# Design review: a minibinder against the LacT PRD domain

The target was the PRD domain of the transcription antiterminator LacT from Lacticaseibacillus casei.

Target sequence: NIPIDVVTTTYEIIDVAQKQYRLKVLDYIYITLSDHIYEAYKRYQAGTYQETMVPDFHIQYPAEYAVAKQALQIIATNLGVQFPQSEIKNLALHFINASGEDDGE

Starting binder sequence: NSLKMAAIYLIRQLFESLISQAPEERRERLRKIFKKAIEEVEKAESRSEVKDVMGKTVKFVKSYQ

Predicted structure:
């Protein structure tokens, strides 16, 4: 199971993305982002975290990068883990890939 | 629909982890709270109602610890 703190941290990050940054994100992000953060957390704690080779898209996707930067701060506060700055690119990519609107009910 | 499925996923993760940490005498009450939250999501008629249940569940779990 994913730890309580990871799930609540993921919820908080998505809430910020939707309410503060007005991002339209597909609902599967609740699942994919929590899995990502938990896997990254486990690798960081085990000393096997590897920095990403994902390209930087901050000029094209400024809102998603702003969310990702804030997410890194939320993760540090809630989980006590200071991921390297390159993690911003991974987090931003999750919001970029999940961009869109779901149908309502 | 996709939001209800995501909400049920999140609620399940939260309560299963909370129940496993809880003393035995509190577990039945937690199961009832979990069941009610799931029922509220299933009965919800709008995304706003689903998000309200998700938020209340997160708040409850954070305050319970």
């Amino acid at each position: 199971n994913i730890p309580i703190d990871v799930v609540t941290t993921t919820y908080e990050i998505i809430d910020v993305a939707q309410k503060q940054y007005r991002l339209k994100v597909l609902d599967y992000i609740y699942i994919t982002l929590s899995d990502h953060i938990y896997e990254a957390y486990k690798r960081y704690q085990a000393g096997t975290y590897q920095e990403t080779m994902v390209p930087d898209f901050h000029i094209q996707y400024p809102a998603e990068y702003a969310v990702a930067k804030q997410a890194l701060q939320i993760i540090a506060t809630n989980l006590g883990v200071q991921f390297p700055q390159s993690e911003i690119k991974n987090l931003a990519l999750h919001f970029i890939n999940a961009s869109g609107e779901d149908d309502g009910e | 629909n996709s939001l209800k499925m995501a909400a049920i996923y999140l609620i399940r993760q939260l309560f299963e982890s909370l129940i496993s940490q809880a003393p035995e005498e509190r577990r039945e009450r937690l199961r009832k709270i979990f069941k009610k939250a799931i029922e509220e999501v299933e009965k919800a008629e709008s995304r706003s109602e689903v998000k309200d249940v998700m938020g209340k569940t997160v708040k409850f779990v954070k305050s319970y610890q």

All structures and outcomes described here were computed by a structure prediction model rather than measured, and real binding may differ.

## Trial 1: L10M/S48A/V53T

L10M/S48A/V53T made predicted affinity far lower, and the starting design remained the incumbent. In the binder's first helix, L10 had rested against target V7 and Y11, while S48 and V53 in the third helix had made no consistent target contact. The model could not place the variant reliably, so contacts could not identify the cause.

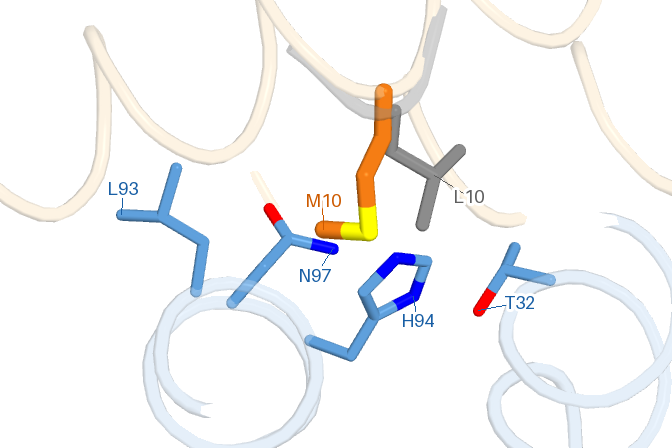
L10M near target T32, L93, H94 and N97, with the old binder overlaid on the new pose, the old side chain gray, the new one orange and target residues blue. In every panel, a dashed line is a polar contact in that particular model; a bond that most other predictions lack is treated as absent in the text.

## Trial 2: V58E

V58E was predicted to weaken binding greatly. The valine, in the binder's third helix, had packed against target T8 and Y11, and the variant had no dependable pose. Burying a carboxylate against these uncharged side chains probably cost too much in lost hydration.

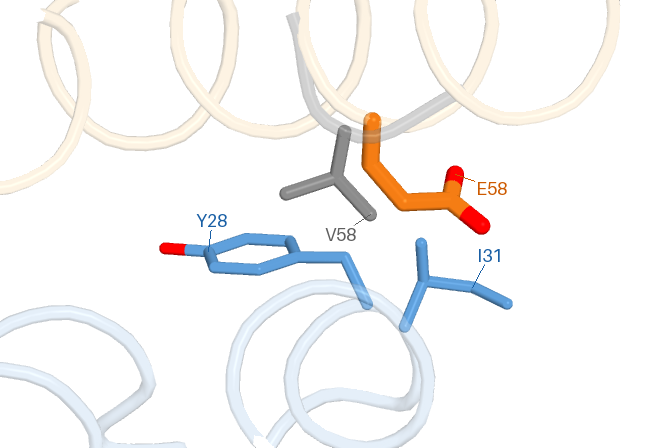
V58E with target Y28 and I31, the old binder overlaid on the new pose.

## Trial 3: L14A/M54I/S63K

L14A/M54I/S63K left predicted affinity about the same and was not kept. Binder A14 only grazed target I4 and V7, which leucine had covered. Binder I54 held target Y11 but lost Y30, and position 63 had no regular partner either way. New backbone hydrogen bonds from binder N1 and S2 to target E105 may have offset the reduced packing.

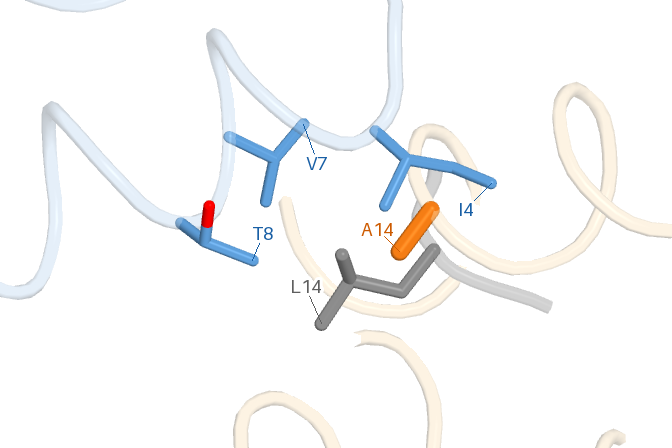
L14A with target I4, V7 and T8.

## Trial 4: A7F/Y9F

With A7F/Y9F, predicted affinity was far higher, and this design became the incumbent. In the binder's first helix, F7 reached target Y30, whereas alanine had lacked a stable contact. Binder F9 gave up the tyrosine's hydrogen bond to target D35 but kept I31 and added I2. Binder L3 and L10 also settled against target Y30. A broader nonpolar surface around that ring plausibly explained the gain, although neither substitution was tested alone.

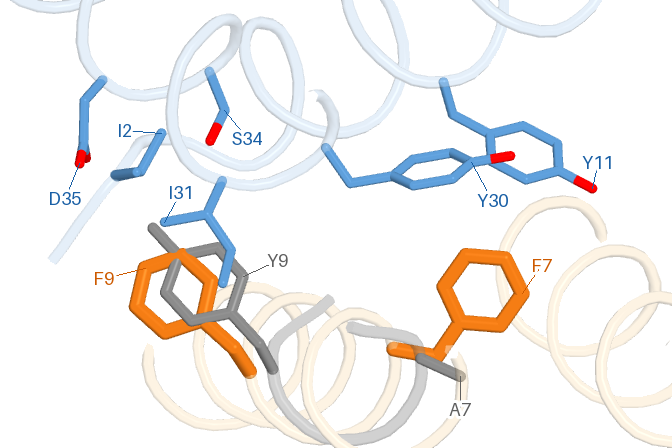
A7F/Y9F with target I2, Y11, Y30, I31, S34 and D35.

## Trial 5: L10M/Q13A

L10M/Q13A was less likely to bind, by the model, and was set aside. Binder M10 kept the leucine's contacts with target V7 and Y30 and extended to T10 and Y11. A helical turn away, binder A13 lost the glutamine's hydrogen bond to the target I2 backbone and most of its packing. Binder A6 also left target I31. These losses apparently outweighed both the methionine's reach and new hydrogen bonds from binder S17 and S46.

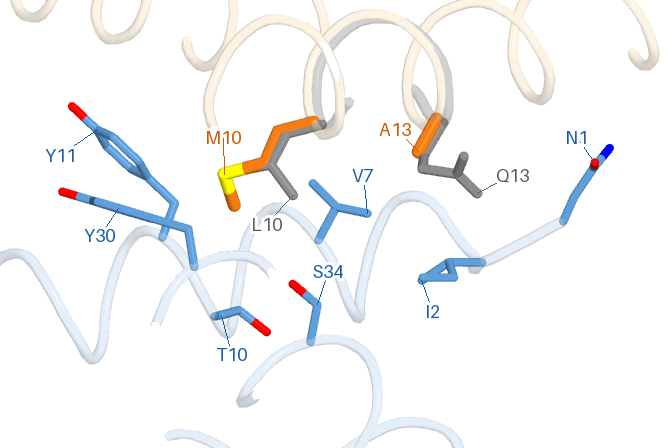
L10M/Q13A with target N1, I2, V7, T10, Y11, Y30 and S34.

## Trial 6: Q13A/S63A

Predicted affinity was slightly lower for Q13A/S63A, so the incumbent stood. Binder position 63 had no consistent target contact before or after. The likelier cause was binder A13, which could not hydrogen-bond to the target I2 backbone and only brushed I2 and V7. New hydrogen bonds from binder N1 and R47 to target E105 may have softened the loss.

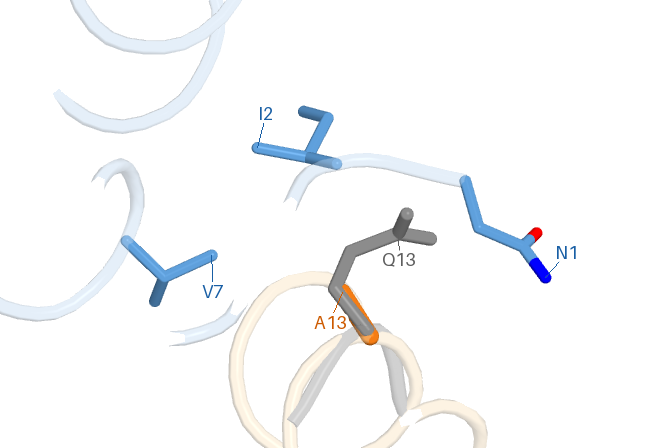
Q13A with target N1, I2 and V7.

## Trial 7: F9T

F9T was predicted to weaken binding sharply and was dropped. The binder's phenylalanine had spanned target I2 and I31, but threonine reached only I31. The hydrogen bond from binder Q13 to target I2 disappeared too. This single substitution suggested that a small, polar side chain could not replace a ring bridging the target's N-terminal loop and the helix bearing I31.

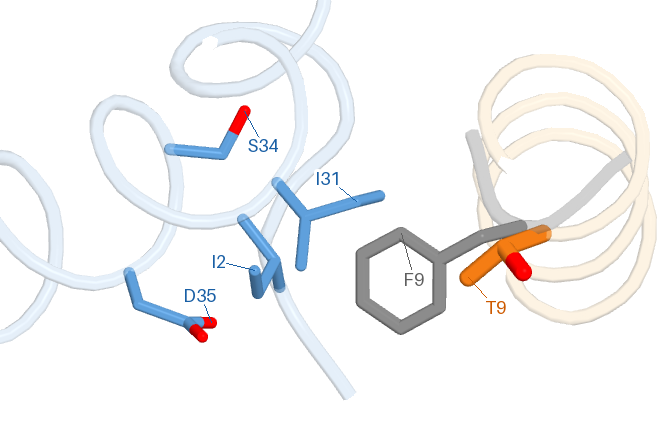
F9T with target I2, I31, S34 and D35.

## Trial 8: Q13Y

Q13Y gave a far lower predicted affinity than the incumbent. The tyrosine still lay against target I2 but lacked the glutamine's hydrogen bond to its backbone. Binder F9 lost target I2, and binder A6 lost target Y30 and I31. Since variants with alanine here also lacked that bond and suffered less, the ring's bulk probably disturbed the seating of the first helix.

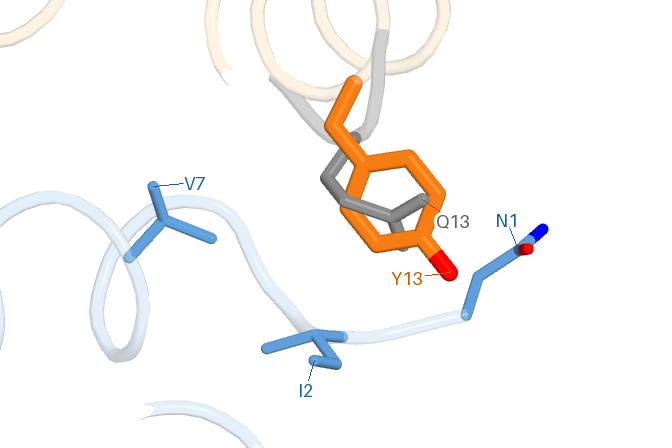
Q13Y with target N1, I2 and V7.

## Trial 9: Q21F

Q21F probably lowered predicted affinity and was not adopted. Binder Q21, late in the first helix, had only skimmed target I4, and phenylalanine found no lasting partner. Farther away, binder A6 lost target I31 while binder N1 gained target E105. The contacts offered no clear explanation.

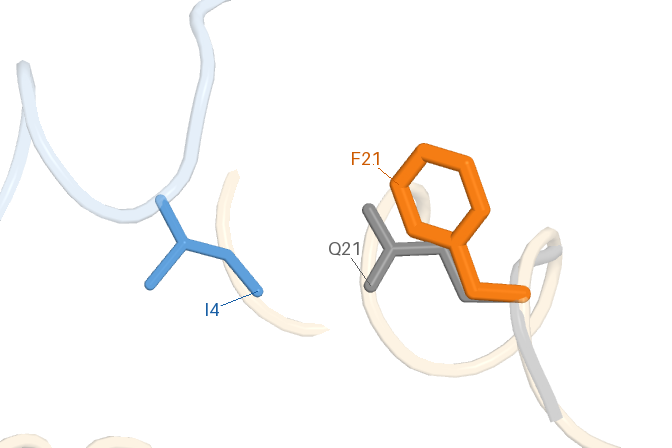
Q21F with target I4.

## Trial 10: G55Y/V61I/Q65T

By the model, G55Y/V61I/Q65T was far less likely to bind than the incumbent. Binder G55 had been just within reach of target Y11, while binder V61 and the terminal Q65 had packed against target I4. A tyrosine replacing glycine might have crowded target Y11, but with no reliable pose and several substitutions at once, that remained conjecture.

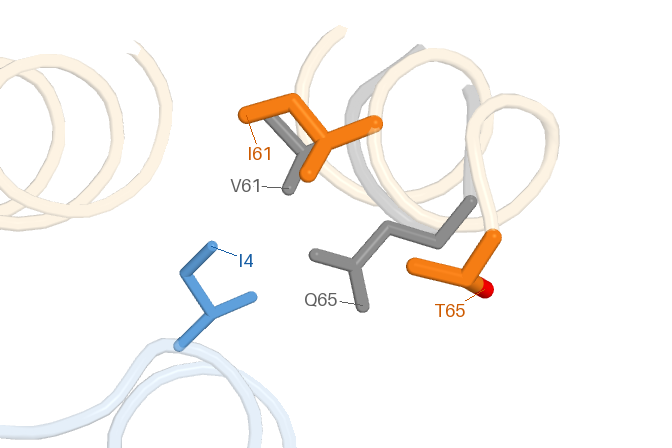
V61I/Q65T with target I4.

## Trial 11: F7L/Q13V/E16G

F7L/Q13V/E16G was predicted to weaken binding and was discarded. Binder L7 still met target Y30, and binder V13 met target I2 without the backbone hydrogen bond. Binder G16 lost a glancing contact with target N1, and binder F9 slipped off target I2. The smaller side chain at 7, the missing bond and the poorer helix formers at 13 and 16 could each have contributed.

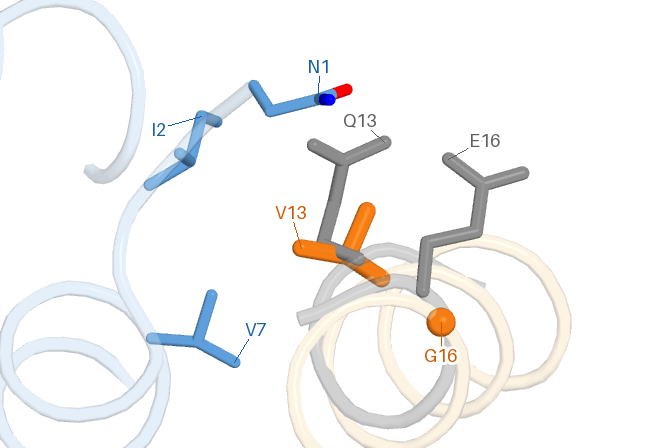
Q13V/E16G with target N1, I2 and V7.

## Trial 12: E16K

Predicted affinity was essentially unchanged by E16K, and the incumbent stayed. The binder's lysine lay against target N1, which glutamate had scarcely reached. Tolerance of a charge reversal suggested that this first-helix position, at the rim of the interface, contributed little.

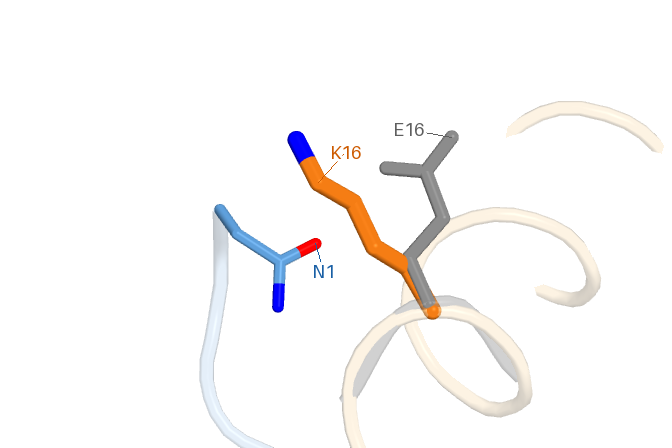
E16K with target N1.

## Trial 13: L3H/F9R/S17V

L3H/F9R/S17V made predicted affinity far lower and was not retained. Binder L3 had packed against target D27 and Y30, binder F9 against target I2 and I31, and binder S17 against target I4. The variant could not be positioned with confidence. Exchanging hydrophobic residues for polar histidine and charged arginine plausibly undermined the first helix's binding face, though the individual effects were unresolved.

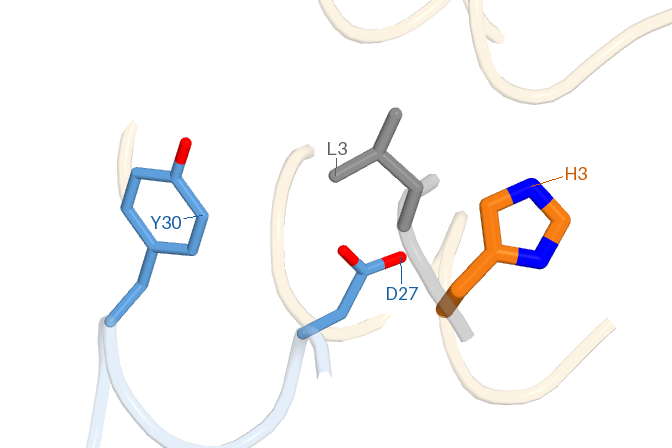
L3H with target D27 and Y30.

## Trial 14: L10M/Q13A/S17G

L10M/Q13A/S17G was predicted to strengthen binding slightly, and these substitutions joined A7F/Y9F in the new incumbent. Binder M10 added target Y11 to its contacts with V7 and Y30. Binder A13 lost the hydrogen bond to target I2, while binder G17 and V61 drew away from target I4.

Only S17G separated this design from that of trial 5, so in this background glycine turned a predicted loss into a small gain. Its reduced contact with the target did not explain why.

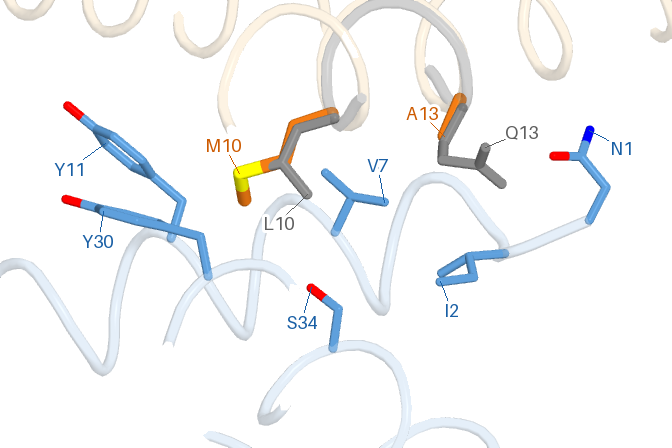
L10M/Q13A with target N1, I2, V7, Y11, Y30 and S34.

## Trial 15: L3D/V58M

L3D/V58M was far less likely to bind, by the model, and the incumbent held. Binder L3 had packed against target D27 and Y30 and hydrogen-bonded to D27 through its backbone. Aspartate instead put a negative charge beside that carboxylate, and binder S2 lost its hydrogen bond there as well. Repulsion was a likely cause, but binder M58 also lost target T8 while keeping Y11, so it may have shared the blame.

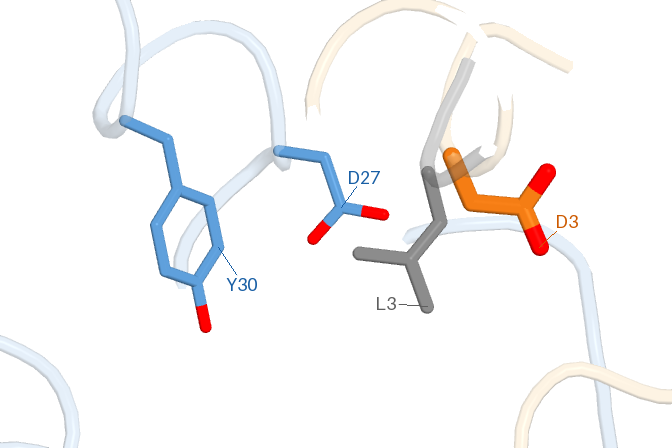
L3D with target D27 and Y30.

## Trial 16: S2Y/L14I/Q65W

For S2Y/L14I/Q65W, predicted affinity was far lower, and nothing was carried forward. Binder Y2 lay against target D27 and Y28, but the hydrogen bonds to D27 from binder S2 and the L3 backbone were gone. Binder I14 kept target V7 and lost I4, and binder W65 also left I4. The interface thus appeared to loosen at both ends.

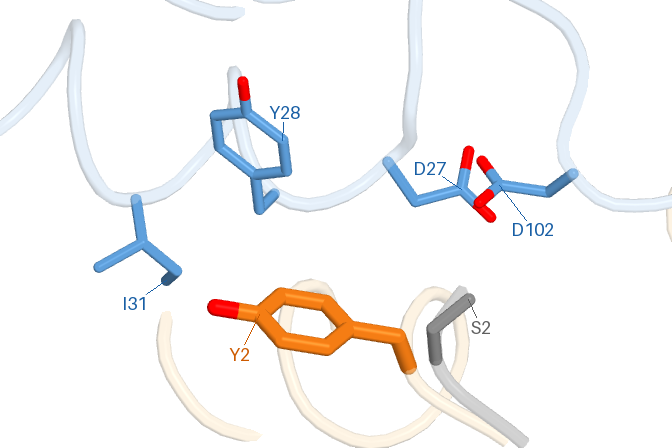
S2Y with target D27, Y28, I31 and D102.

## Trial 17: M10Y/L14R

M10Y/L14R was predicted to weaken binding severely and was rejected. Binder M10 had fitted among target V7, Y11 and Y30, with binder L14 covering target I4 and V7. No trustworthy pose emerged. A rigid ring at 10 may have been too bulky, and arginine at 14 would have brought charge onto a nonpolar patch.

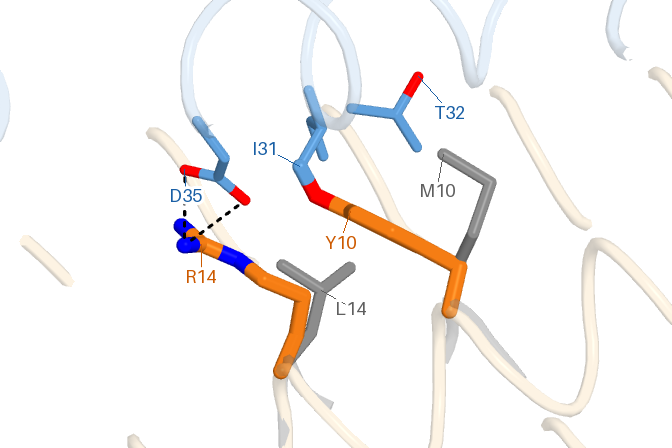
M10Y/L14R with target I31, T32 and D35, the old binder overlaid on the new pose.

## Trial 18: F9Y/M10L

F9Y/M10L was about as likely to bind as the incumbent, by the model, and did not replace it. Both substitutions restored starting residues. Binder Y9 regained its hydrogen bond to target D35 while holding I2 and I31, and binder L10 kept target V7 and Y30 but lost Y11. Unless opposing effects cancelled, either residue served at each position, which pointed indirectly to A7F as the main contributor in trial 4.

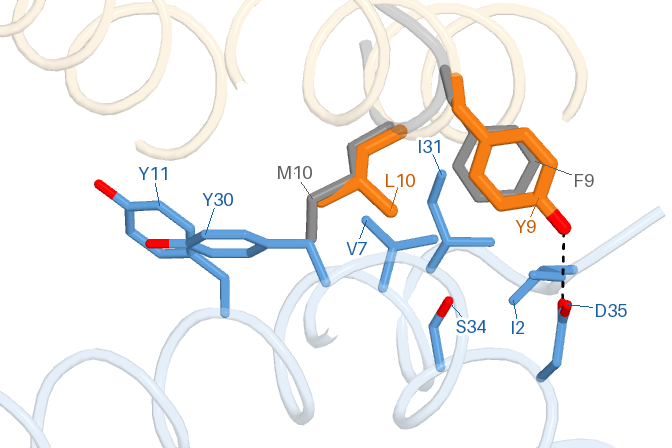
F9Y/M10L with target I2, V7, Y11, Y30, I31, S34 and D35.

## Trial 19: G55D

G55D gave a higher predicted affinity and was carried into the incumbent. In the binder's third helix, glycine had hardly reached target Y11, whereas aspartate formed a hydrogen bond with it. Binder F7 also gained target Y11, binder M10 gained target T10, and binder S2 hydrogen-bonded to target D102. A carboxylate is a good acceptor for a tyrosine hydroxyl, and it may have steadied the ring for the surrounding packing.

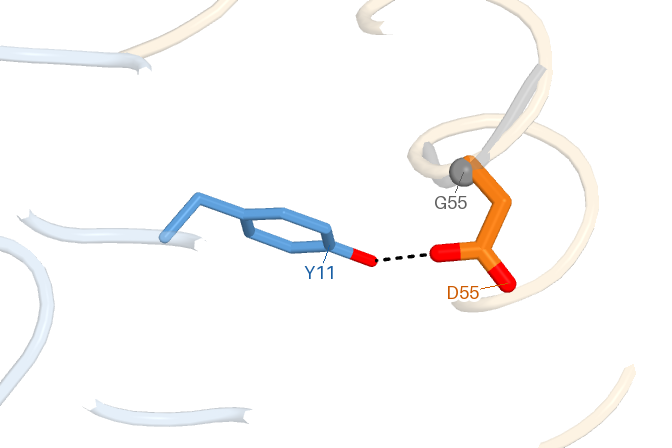
G55D with target Y11.

## The final design

The best design was that of trial 19, carrying A7F/Y9F/L10M/Q13A/S17G/G55D. Its predicted affinity was far higher than that of the starting design, and its interface was modelled with confidence.

Final binder sequence: NSLKMAFIFMIRALFEGLISQAPEERRERLRKIFKKAIEEVEKAESRSEVKDVMDKTVKFVKSYQ

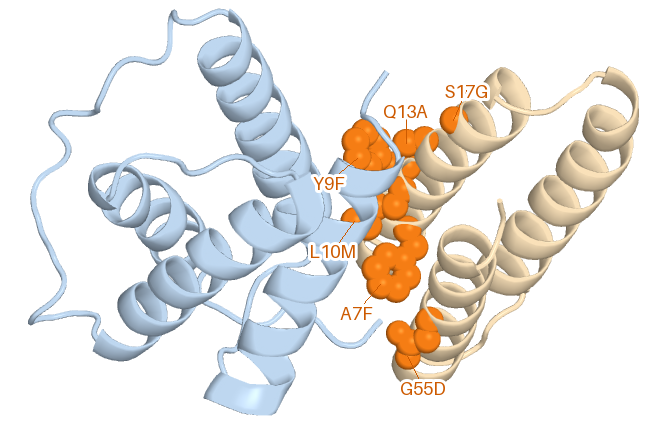
The final complex, with the target pale blue, the binder pale orange and side chains that differ from the start as orange spheres.

## What the target wants from a binder

The predictions favored a hydrophobic first-helix face: phenylalanine at binder position 7 against target Y11 and Y30, phenylalanine or tyrosine at 9 across target I2 and I31, and methionine or leucine at 10 against target V7 and Y30. Binder L14 and L18 covered target I4, although alanine at 14 was tolerated in one combination.

Polar contacts flanked this core. Target D27 was held by binder S2, the backbone of L3 and a salt bridge from R47. On the binder's third helix, the model favored aspartate at 55 and valine at 58, both against target Y11. Binder M54 also met that ring, while binder K51 paired with target D15 and binder K62 rested on target T8. Binder L18, R47, K51 and K62 were never varied, so their importance was untested.

The clearest things to avoid in the binder, each predicted from a single substitution, were glutamate at 58, threonine at 9 and tyrosine at 13. Combined substitutions also argued, less directly, against an acid at 3, arginine at 9 or 14, and tyrosine at 2, 10 or 55. Giving up binder Q13 was favored only when alanine there came with M10 and G17, so those residues are best considered as a set.